# Editing a minibinder against a Bartonella ShlB/FhaC/HecB family protein

Our target was a ShlB/FhaC/HecB family hemolysin secretion/activation protein from Bartonella, possibly a single domain of it.

Target sequence: KYSDNFIMGSRVDVSSRKLAIATFELDHSRKWLGGELSAHIGFHKGLAILGAYDDKEQENATKNSPKGQFSKLSFSLGYVRPFSLKQYNFRYNTLFSGQLSPDTLFSSEQISLGGSSSVRGVREAIYYGNNGAFWRNELSLLLPGFSSNMGHNFMSQFSPYMALDLGAVANDVSKNSFGGRLVGATLGFHATGDITDVDVSYSNILTQSTV

Starting minibinder: MMRLLVLPIIDPDGDFDIIAFSLIIYDEDDEDEYDYYRRRRERFLRRIRRRLRRRRDRRRRGGRRGPFYLLLFVFFD

Here is the predicted structure of the unmutated complex.
Amino acid sequence: KYSDNFIMGSRVDVSSRKLAIATFELDHSRKWLGGELSAHIGFHKGLAILGAYDDKEQENATKNSPKGQFSKLSFSLGYVRPFSLKQYNFRYNTLFSGQLSPDTLFSSEQISLGGSSSVRGVREAIYYGNNGAFWRNELSLLLPGFSSNMGHNFMSQFSPYMALDLGAVANDVSKNSFGGRLVGATLGFHATGDITDVDVSYSNILTQSTV
Amino acid sequence: MMRLLVLPIIDPDGDFDIIAFSLIIYDEDDEDEYDYYRRRRERFLRRIRRRLRRRRDRRRRGGRRGPFYLLLFVFFD
Repeated sequence: KYSDNFIMGSRVDVSSRKLAIATFELDHSRKWLGGELSAHIGFHKGLAILGAYDDKEQENATKNSPKGQFSKLSFSLGYVRPFSLKQYNFRYNTLFSGQLSPDTLFSSEQISLGGSSSVRGVREAIYYGNNGAFWRNELSLLLPGFSSNMGHNFMSQFSPYMALDLGAVANDVSKNSFGGRLVGATLGFHATGDITDVDVSYSNILTQSTV
Repeated sequence: MMRLLVLPIIDPDGDFDIIAFSLIIYDEDDEDEYDYYRRRRERFLRRIRRRLRRRRDRRRRGGRRGPFYLLLFVFFD
């Protein structure tokens, strides 16, 4: 076990890169104004237990060094509302999510912008940091399904949609962050049926600004 | 070594659907490991939520108080 800690005569830090994180979560959902409102708050605290990275054992740590015994607040607020205009049925879906921390975080604990779950238009994260939020908005048109060409029901629902995603991450003075603002837009559709679940979309970044 | 501990604190009469305490221990350099334990926690909590909805849907049992903590789940590696 300890034999792997000695490379080329140098001591490897015995402090592990493991993080131990205690989380306290609150979830609430309710009907509101004809839709479904959901809220989540998480309080996260890093602990120096069970072999986890211990801030006190880091001799050369600065205020810019990542902190294992960090504090972090995470949150999300979502709302999903169906509505109709004349004969057309729509669904509006919005999610505001983010995190706040006074500490310099390891990358695994940071918030990032870019990707299918934050701001669409790029495959991988562009901006990341300790403090930030994103806001996803999606409007779907809910169309009834139709029979297959062979007279069998193939698709029960067809839903073209558009989306607008916005996000911002603060550029902290810590060396672990790369902050900025990002806006992405999406056009797509979902097709669902007895045996089908297909999503096809095109996404592109409208605005990108490094801070 | 213990990697995941989840303690749901459930108040079926309160304002919140779920109150939970959890502990995750992961290697910071291995994001797949972190995602694995996060997803495992989420699946466990989803299962608990599903059981609570079944109890709530059985209205003939009305008036039953829920405990503040139900279950200790510990995953060792």

Every structure and binding outcome here came from computation, and none was measured.

## Step 1: S22L and E28V

S22L with E28V, the prediction suggested, might make the binder less potent than the running best, our starting design. Binder S22, in the second strand, had paired its backbone with target T23. In the following loop, binder E28 had paired with target R17, rested against L19 and F106, and hydrogen-bonded to S107. The variant could not be placed reliably on the target, so we could not tell which edit mattered.

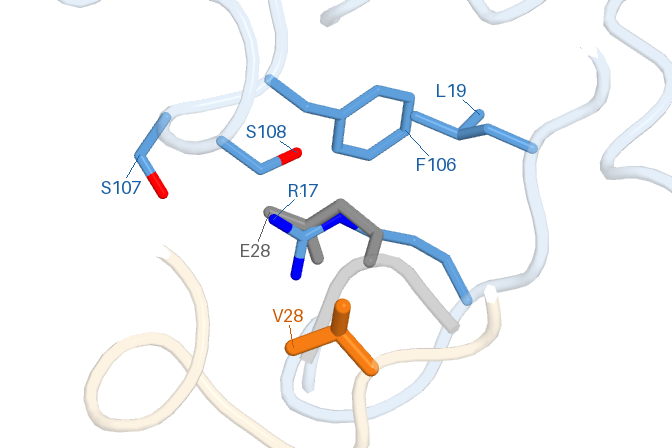
Binder edit E28V near target R17, L19, F106 and S107, with the old side chain gray, the new one orange and target residues blue. Each close-up shows one of several predicted models, with close polar atoms joined by dashes; the text goes by what most predictions agree on, which may be fewer bonds.

## Step 2: I24L and Y34H

I24L with Y34H was flagged as probably indistinguishable from the running best in predicted binding. Binder position 24 kept its backbone hydrogen bond to target I21. Position 34, in the binder's helix, only grazed target S108 and E109 with either ring. Binder R56 gained contacts, including a salt bridge to target E36, but also approached the like-charged K31. We kept the starting design.

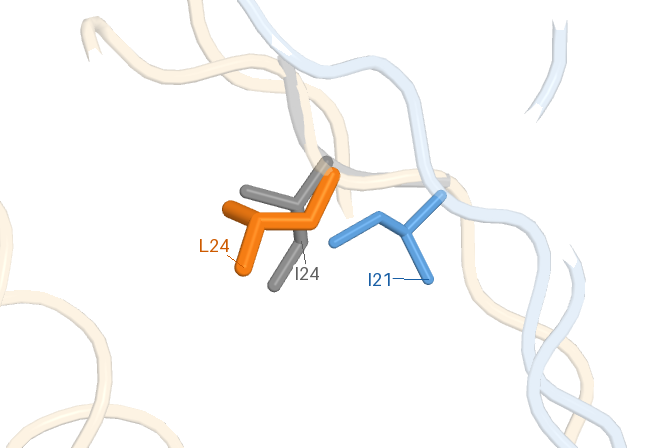
Binder edit I24L beside target I21.

## Step 3: D17P and E28K

The D17P and E28K variant was a weaker predicted binder than the running best. Binder D17 had paired with the backbone of target D27 and hydrogen-bonded to S29. Proline lacks an amide hydrogen and fits strands poorly, while lysine at binder position 28 would bring positive charge toward target R17. Either could have hurt, but no dependable complex emerged to show us.

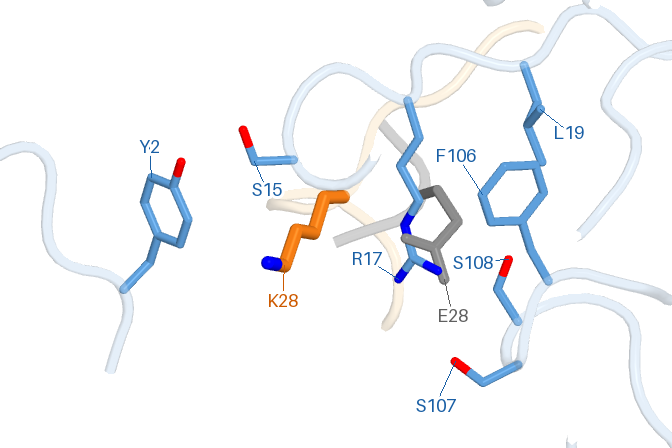
Binder edit E28K with target R17, L19, F106 and S107.

## Step 4: I19W and Y26Q

The computed binding outcome for I19W with Y26Q, against the running best, was a loss. Binder I19 had leaned on target F24 and L26. Farther along the strand, binder Y26 had lain against target L19 and S108 and hydrogen-bonded to S108 and E109. Tryptophan may have been too bulky, or glutamine a poor replacement for the ring. The variant's placement was too uncertain to decide.

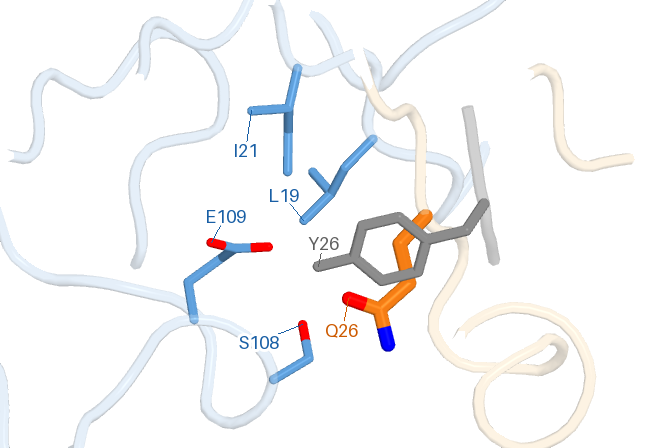
Binder edit Y26Q, laid onto the earlier design's pose, with target L19, I21, S108 and E109.

## Step 5: D17S and L23E

For D17S with L23E, predicted affinity fell below the running best. Binder L23 had occupied a hydrophobic patch formed by target I21, A22 and I49, where burying a charge would probably be costly. Serine might also have weakened the hold of binder position 17 on target S29. Again, we had no trustworthy arrangement to inspect.

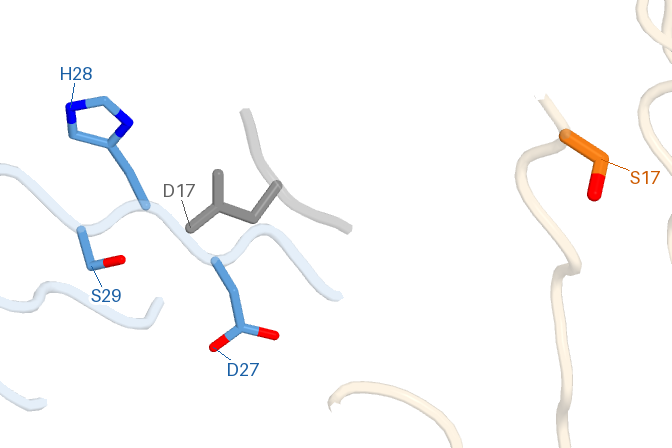
Binder edit D17S, laid onto the earlier design's pose, with target D27, H28 and S29.

## Step 6: A20S and L45R

All told, the A20S and L45R variant was predicted to bind far more strongly than the running best. Binder position 20 kept its backbone pairing with target E25. On the helix, binder L45 had merely brushed that glutamate, whereas arginine formed salt bridges with target E25 and D27 and a hydrogen bond to H40. Binder Y34 also settled against target E109.

Matching the acidic pair with a positive charge seemed the likeliest explanation, although serine could have contributed. We carried both edits forward.

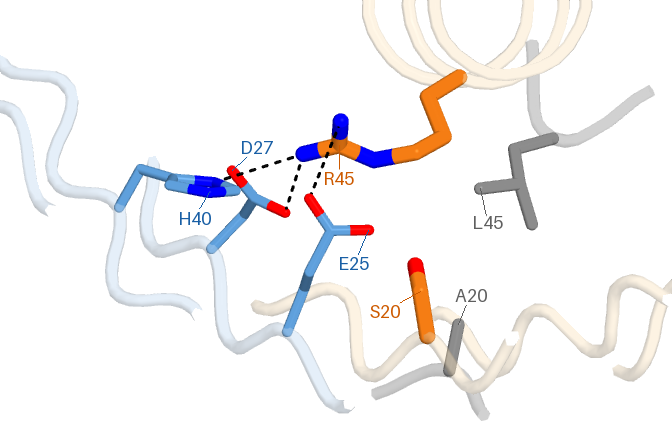
Binder edits A20S and L45R with target E25, D27 and H40.

## Step 7: Y34F and R45K

Y34F with R45K looked likely, in the prediction, to render the binder more potent than the running best. Binder K45 retained the salt bridges to target E25 and D27 but gave up the bond to H40. Binder F34, lacking the hydroxyl, lost its hydrogen bond to target E109 and only skimmed S108. Elsewhere, binder F21 traded target A22 for F24, and binder D29 met target R17.

Both edited positions lost contacts, so those did not explain the gain. This variant became the running best.

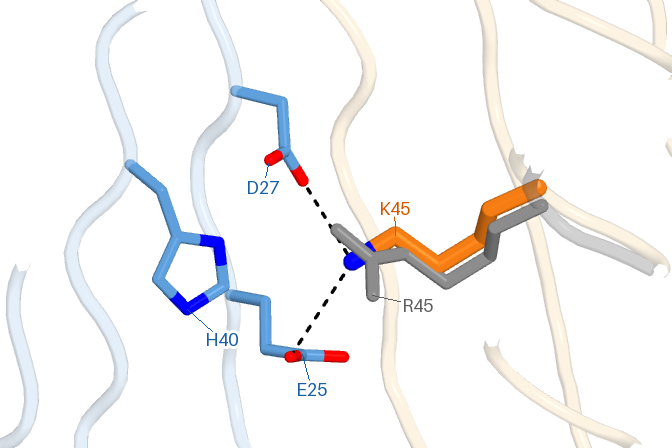
Binder edit R45K with target E25, D27 and H40.

## Step 8: D15L and E28D

The prediction flagged D15L with E28D as probably far looser than the running best. Binder D15 had touched target R30 and bonded to the backbone of K31; leucine instead made a backbone hydrogen bond to target H28. The shorter aspartate at binder position 28 kept target R17 and L19 but no longer reached F106. The binder also shifted, and its F16 lost backbone pairing with target S29. Disturbing both ends of the paired stretch plausibly caused the loss.

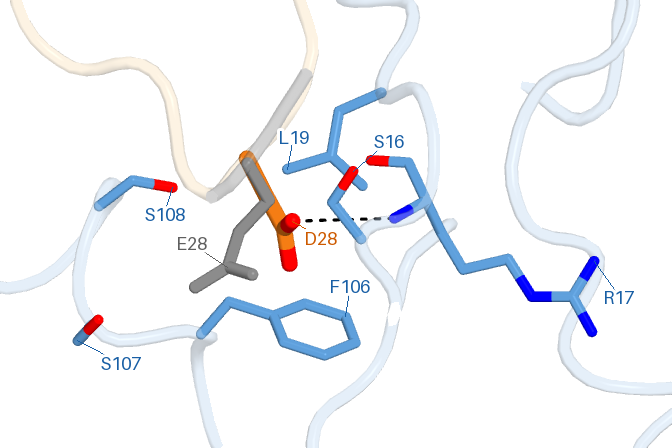
Binder edit E28D with target R17, L19, F106 and S107.

## Step 9: K45R and D57G

The K45R and D57G variant was modelled as a far weaker binder than the running best. Binder R45 kept the salt bridges to target E25 and D27 and regained H40, which hardly explained a loss. Binder position 57 gave up only a glancing contact with target K31. Glycine may have destabilized the helix, but the two edits could not be separated.

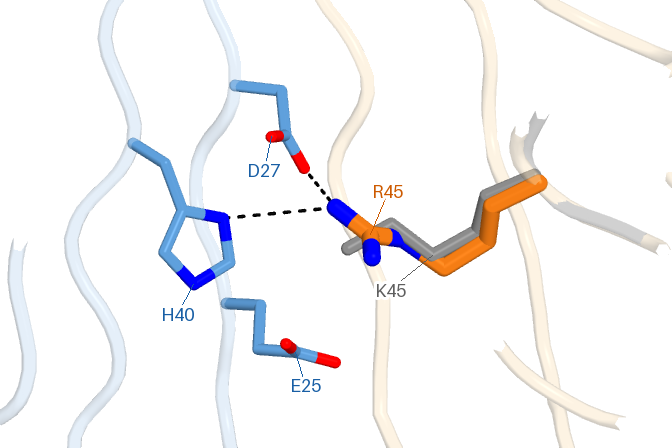
Binder edit K45R with target E25, D27 and H40.

## Step 10: K45R and R60M

With the running best as our comparison, the predicted binding outcome for K45R with R60M was a loss. Binder R45 again bridged target E25 and D27, and binder R49 gained a salt bridge to the latter. Methionine at binder position 60 lost a faint contact with target K31. These changes offered little explanation, although a second loss involving K45R hinted that lysine suited this site better.

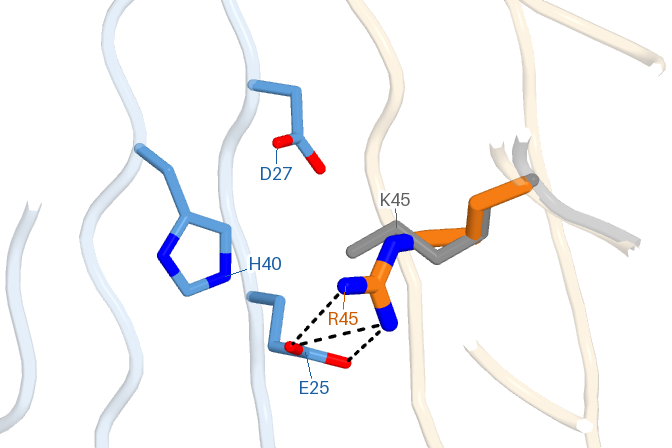
Binder edit K45R beside target E25, D27 and H40.

## Step 11: E42D and R60A

For E42D with R60A, predicted affinity dropped far below the running best. Shortening binder E42 withdrew a negative charge from beside target E25, which you might have expected to help. Binder A60 lost only arginine's light touch on target K31. The contacts did not account for so large a drop, though both steps that replaced binder R60 had fared worse.

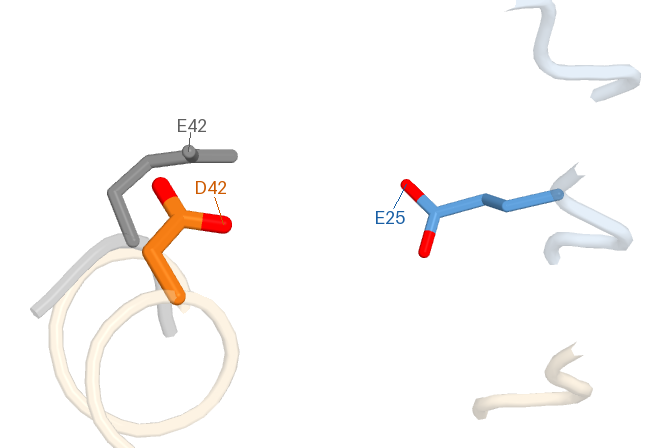
Binder edit E42D near target E25.

## Step 12: F34Y and K45L

All told, the F34Y and K45L variant was computed to bind far more weakly than the running best. Binder Y34 gained a hydrogen bond to the backbone of target S108, but binder L45 lost the salt bridges to target E25 and D27.

Notice that this was simply the starting design plus A20S. Serine alone could not sustain the improvement, which strengthened the case for a positive charge at binder position 45.

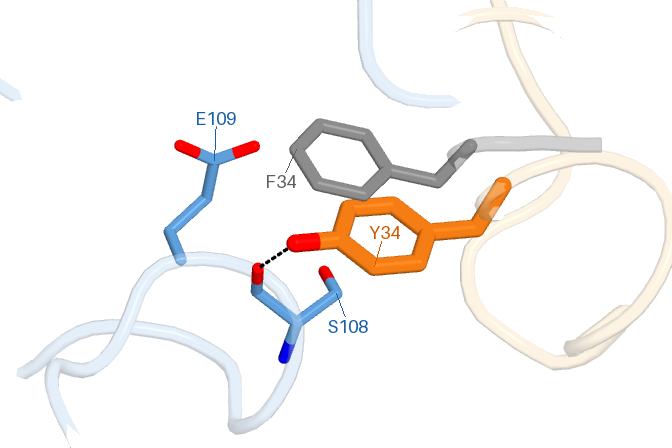
Binder edit F34Y with target S108 and E109.

## Step 13: F16N and I18G

F16N with I18G, by the prediction, might leave the binder far less potent than the running best. Binder F16 and I18 had paired with the backbones of target S29 and D27, respectively, and the variant found no convincing position on the target. Backbone bonds still depend on side chains that favor an extended shape, so asparagine and glycine may have let this end of the strand fray.

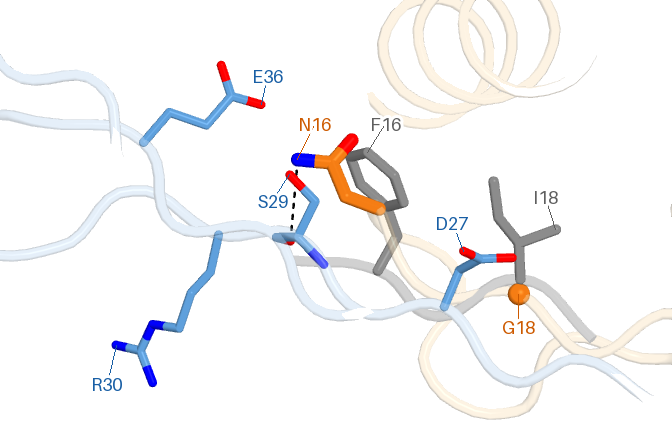
Binder edits F16N and I18G with target D27, S29, R30 and E36.

## Step 14: D17H and E28I

D17H with E28I was flagged as probably level with the running best in modelled binding. Binder H17 kept a hydrogen bond to target H28 and added packing against it. Binder I28 preserved the backbone bond to target R17 and lay against R17, K18, L19 and F106, while binder D29 lost its packing on target R17. Binder position 28 therefore seemed not to need a negative charge, at least alongside H17. Neither edit was kept.

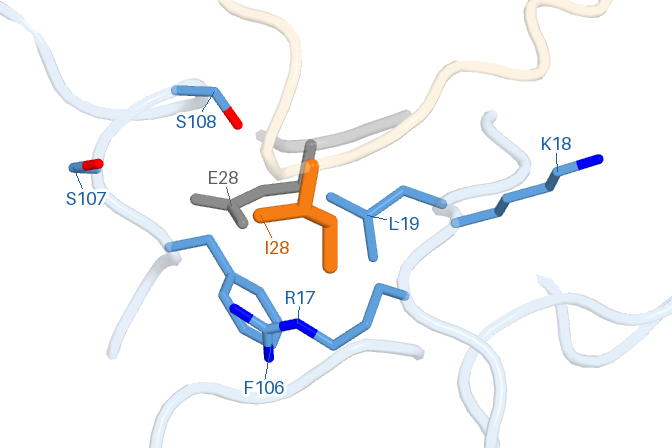
Binder edit E28I with target R17, K18, L19 and F106.

## Step 15: D17Y and R59M

The D17Y and R59M variant was a stronger predicted binder than the running best. Binder Y17 replaced a hydrogen bond to target H28 with packing, plausibly a good use of an aromatic ring. Binder F16 gained a backbone bond to that histidine and binder R53 bonded to target S38, although binder I19 left target L26. Position 59 on the binder's helix had no lasting target contact before or after, but an indirect effect remained possible. We carried both edits forward.

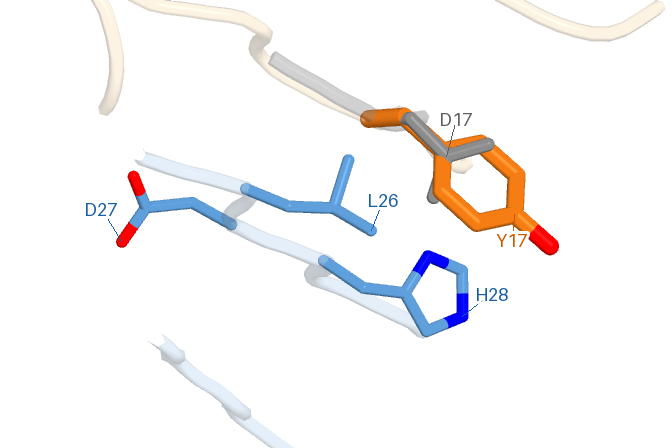
Binder edit D17Y with target L26, D27 and H28.

## Step 16: I25P and D29N

The expected binding outcome for I25P with D29N, set against the running best, was a loss. Binder I25 had nestled against target K18, A20 and L50, while proline kept only L50 and may have strained the strand. In the loop, neutral binder N29 lost the salt bridge that aspartate had made to target R17. Either change could have been responsible.

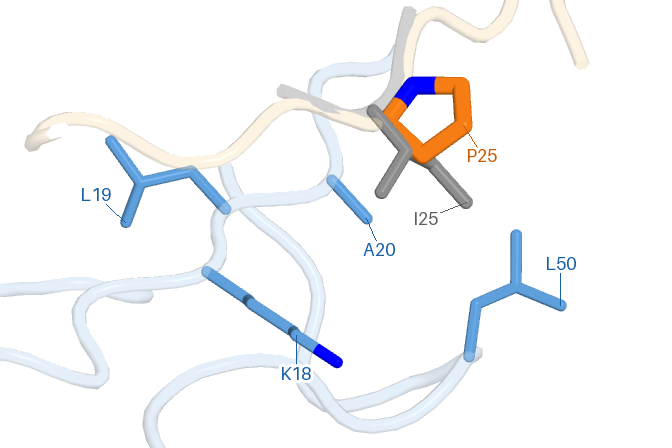
Binder edit I25P with target K18, L19, A20 and L50.

## D17Y, A20S, Y34F, L45K and R59M together

The overall best came from step 15. It had a confidently modelled interface and was predicted to bind far better than the start.

Final sequence: MMRLLVLPIIDPDGDFYIISFSLIIYDEDDEDEFDYYRRRRERFKRRIRRRLRRRRDRMRRGGRRGPFYLLLFVFFD

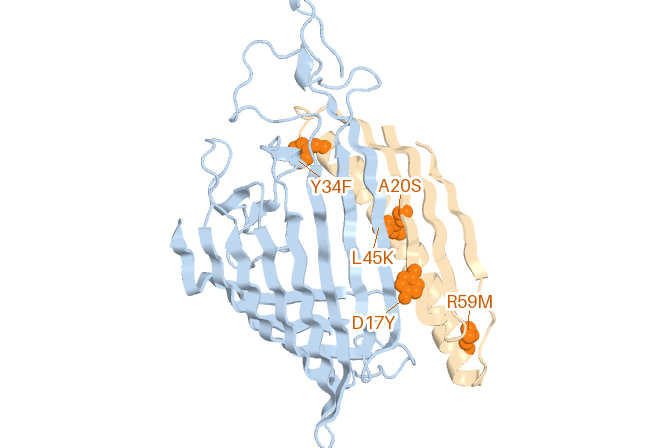
The whole final complex, with the target pale blue, the binder pale orange and side chains that differ from the start as orange spheres.

So what did this target want? The predictions favored a binder strand and adjoining loop, positions 16 to 28, paired backbone to backbone with target S29 through R17. The best design kept hydrophobic side chains at binder positions 19, 21, 23 and 25, facing target F24, I49, A20 and L50, and tyrosine at 26 beside target S108 and E109. It also had an aromatic ring at 17 against target H28, a side chain at 28 that reached target F106, and an acid at 29 for target R17.

On the binder's helix, the clearest preference was a positive charge at 45, apparently lysine over arginine, opposite target E25 and D27. Phenylalanine at 34 accompanied a gain, and keeping E42, D57 and R60 looked prudent. The predictions disfavored variants with proline or glycine in the pairing strand, a charge at binder position 23, or leucine at 45. Because the edits came in pairs, each of these single-position preferences remained an inference.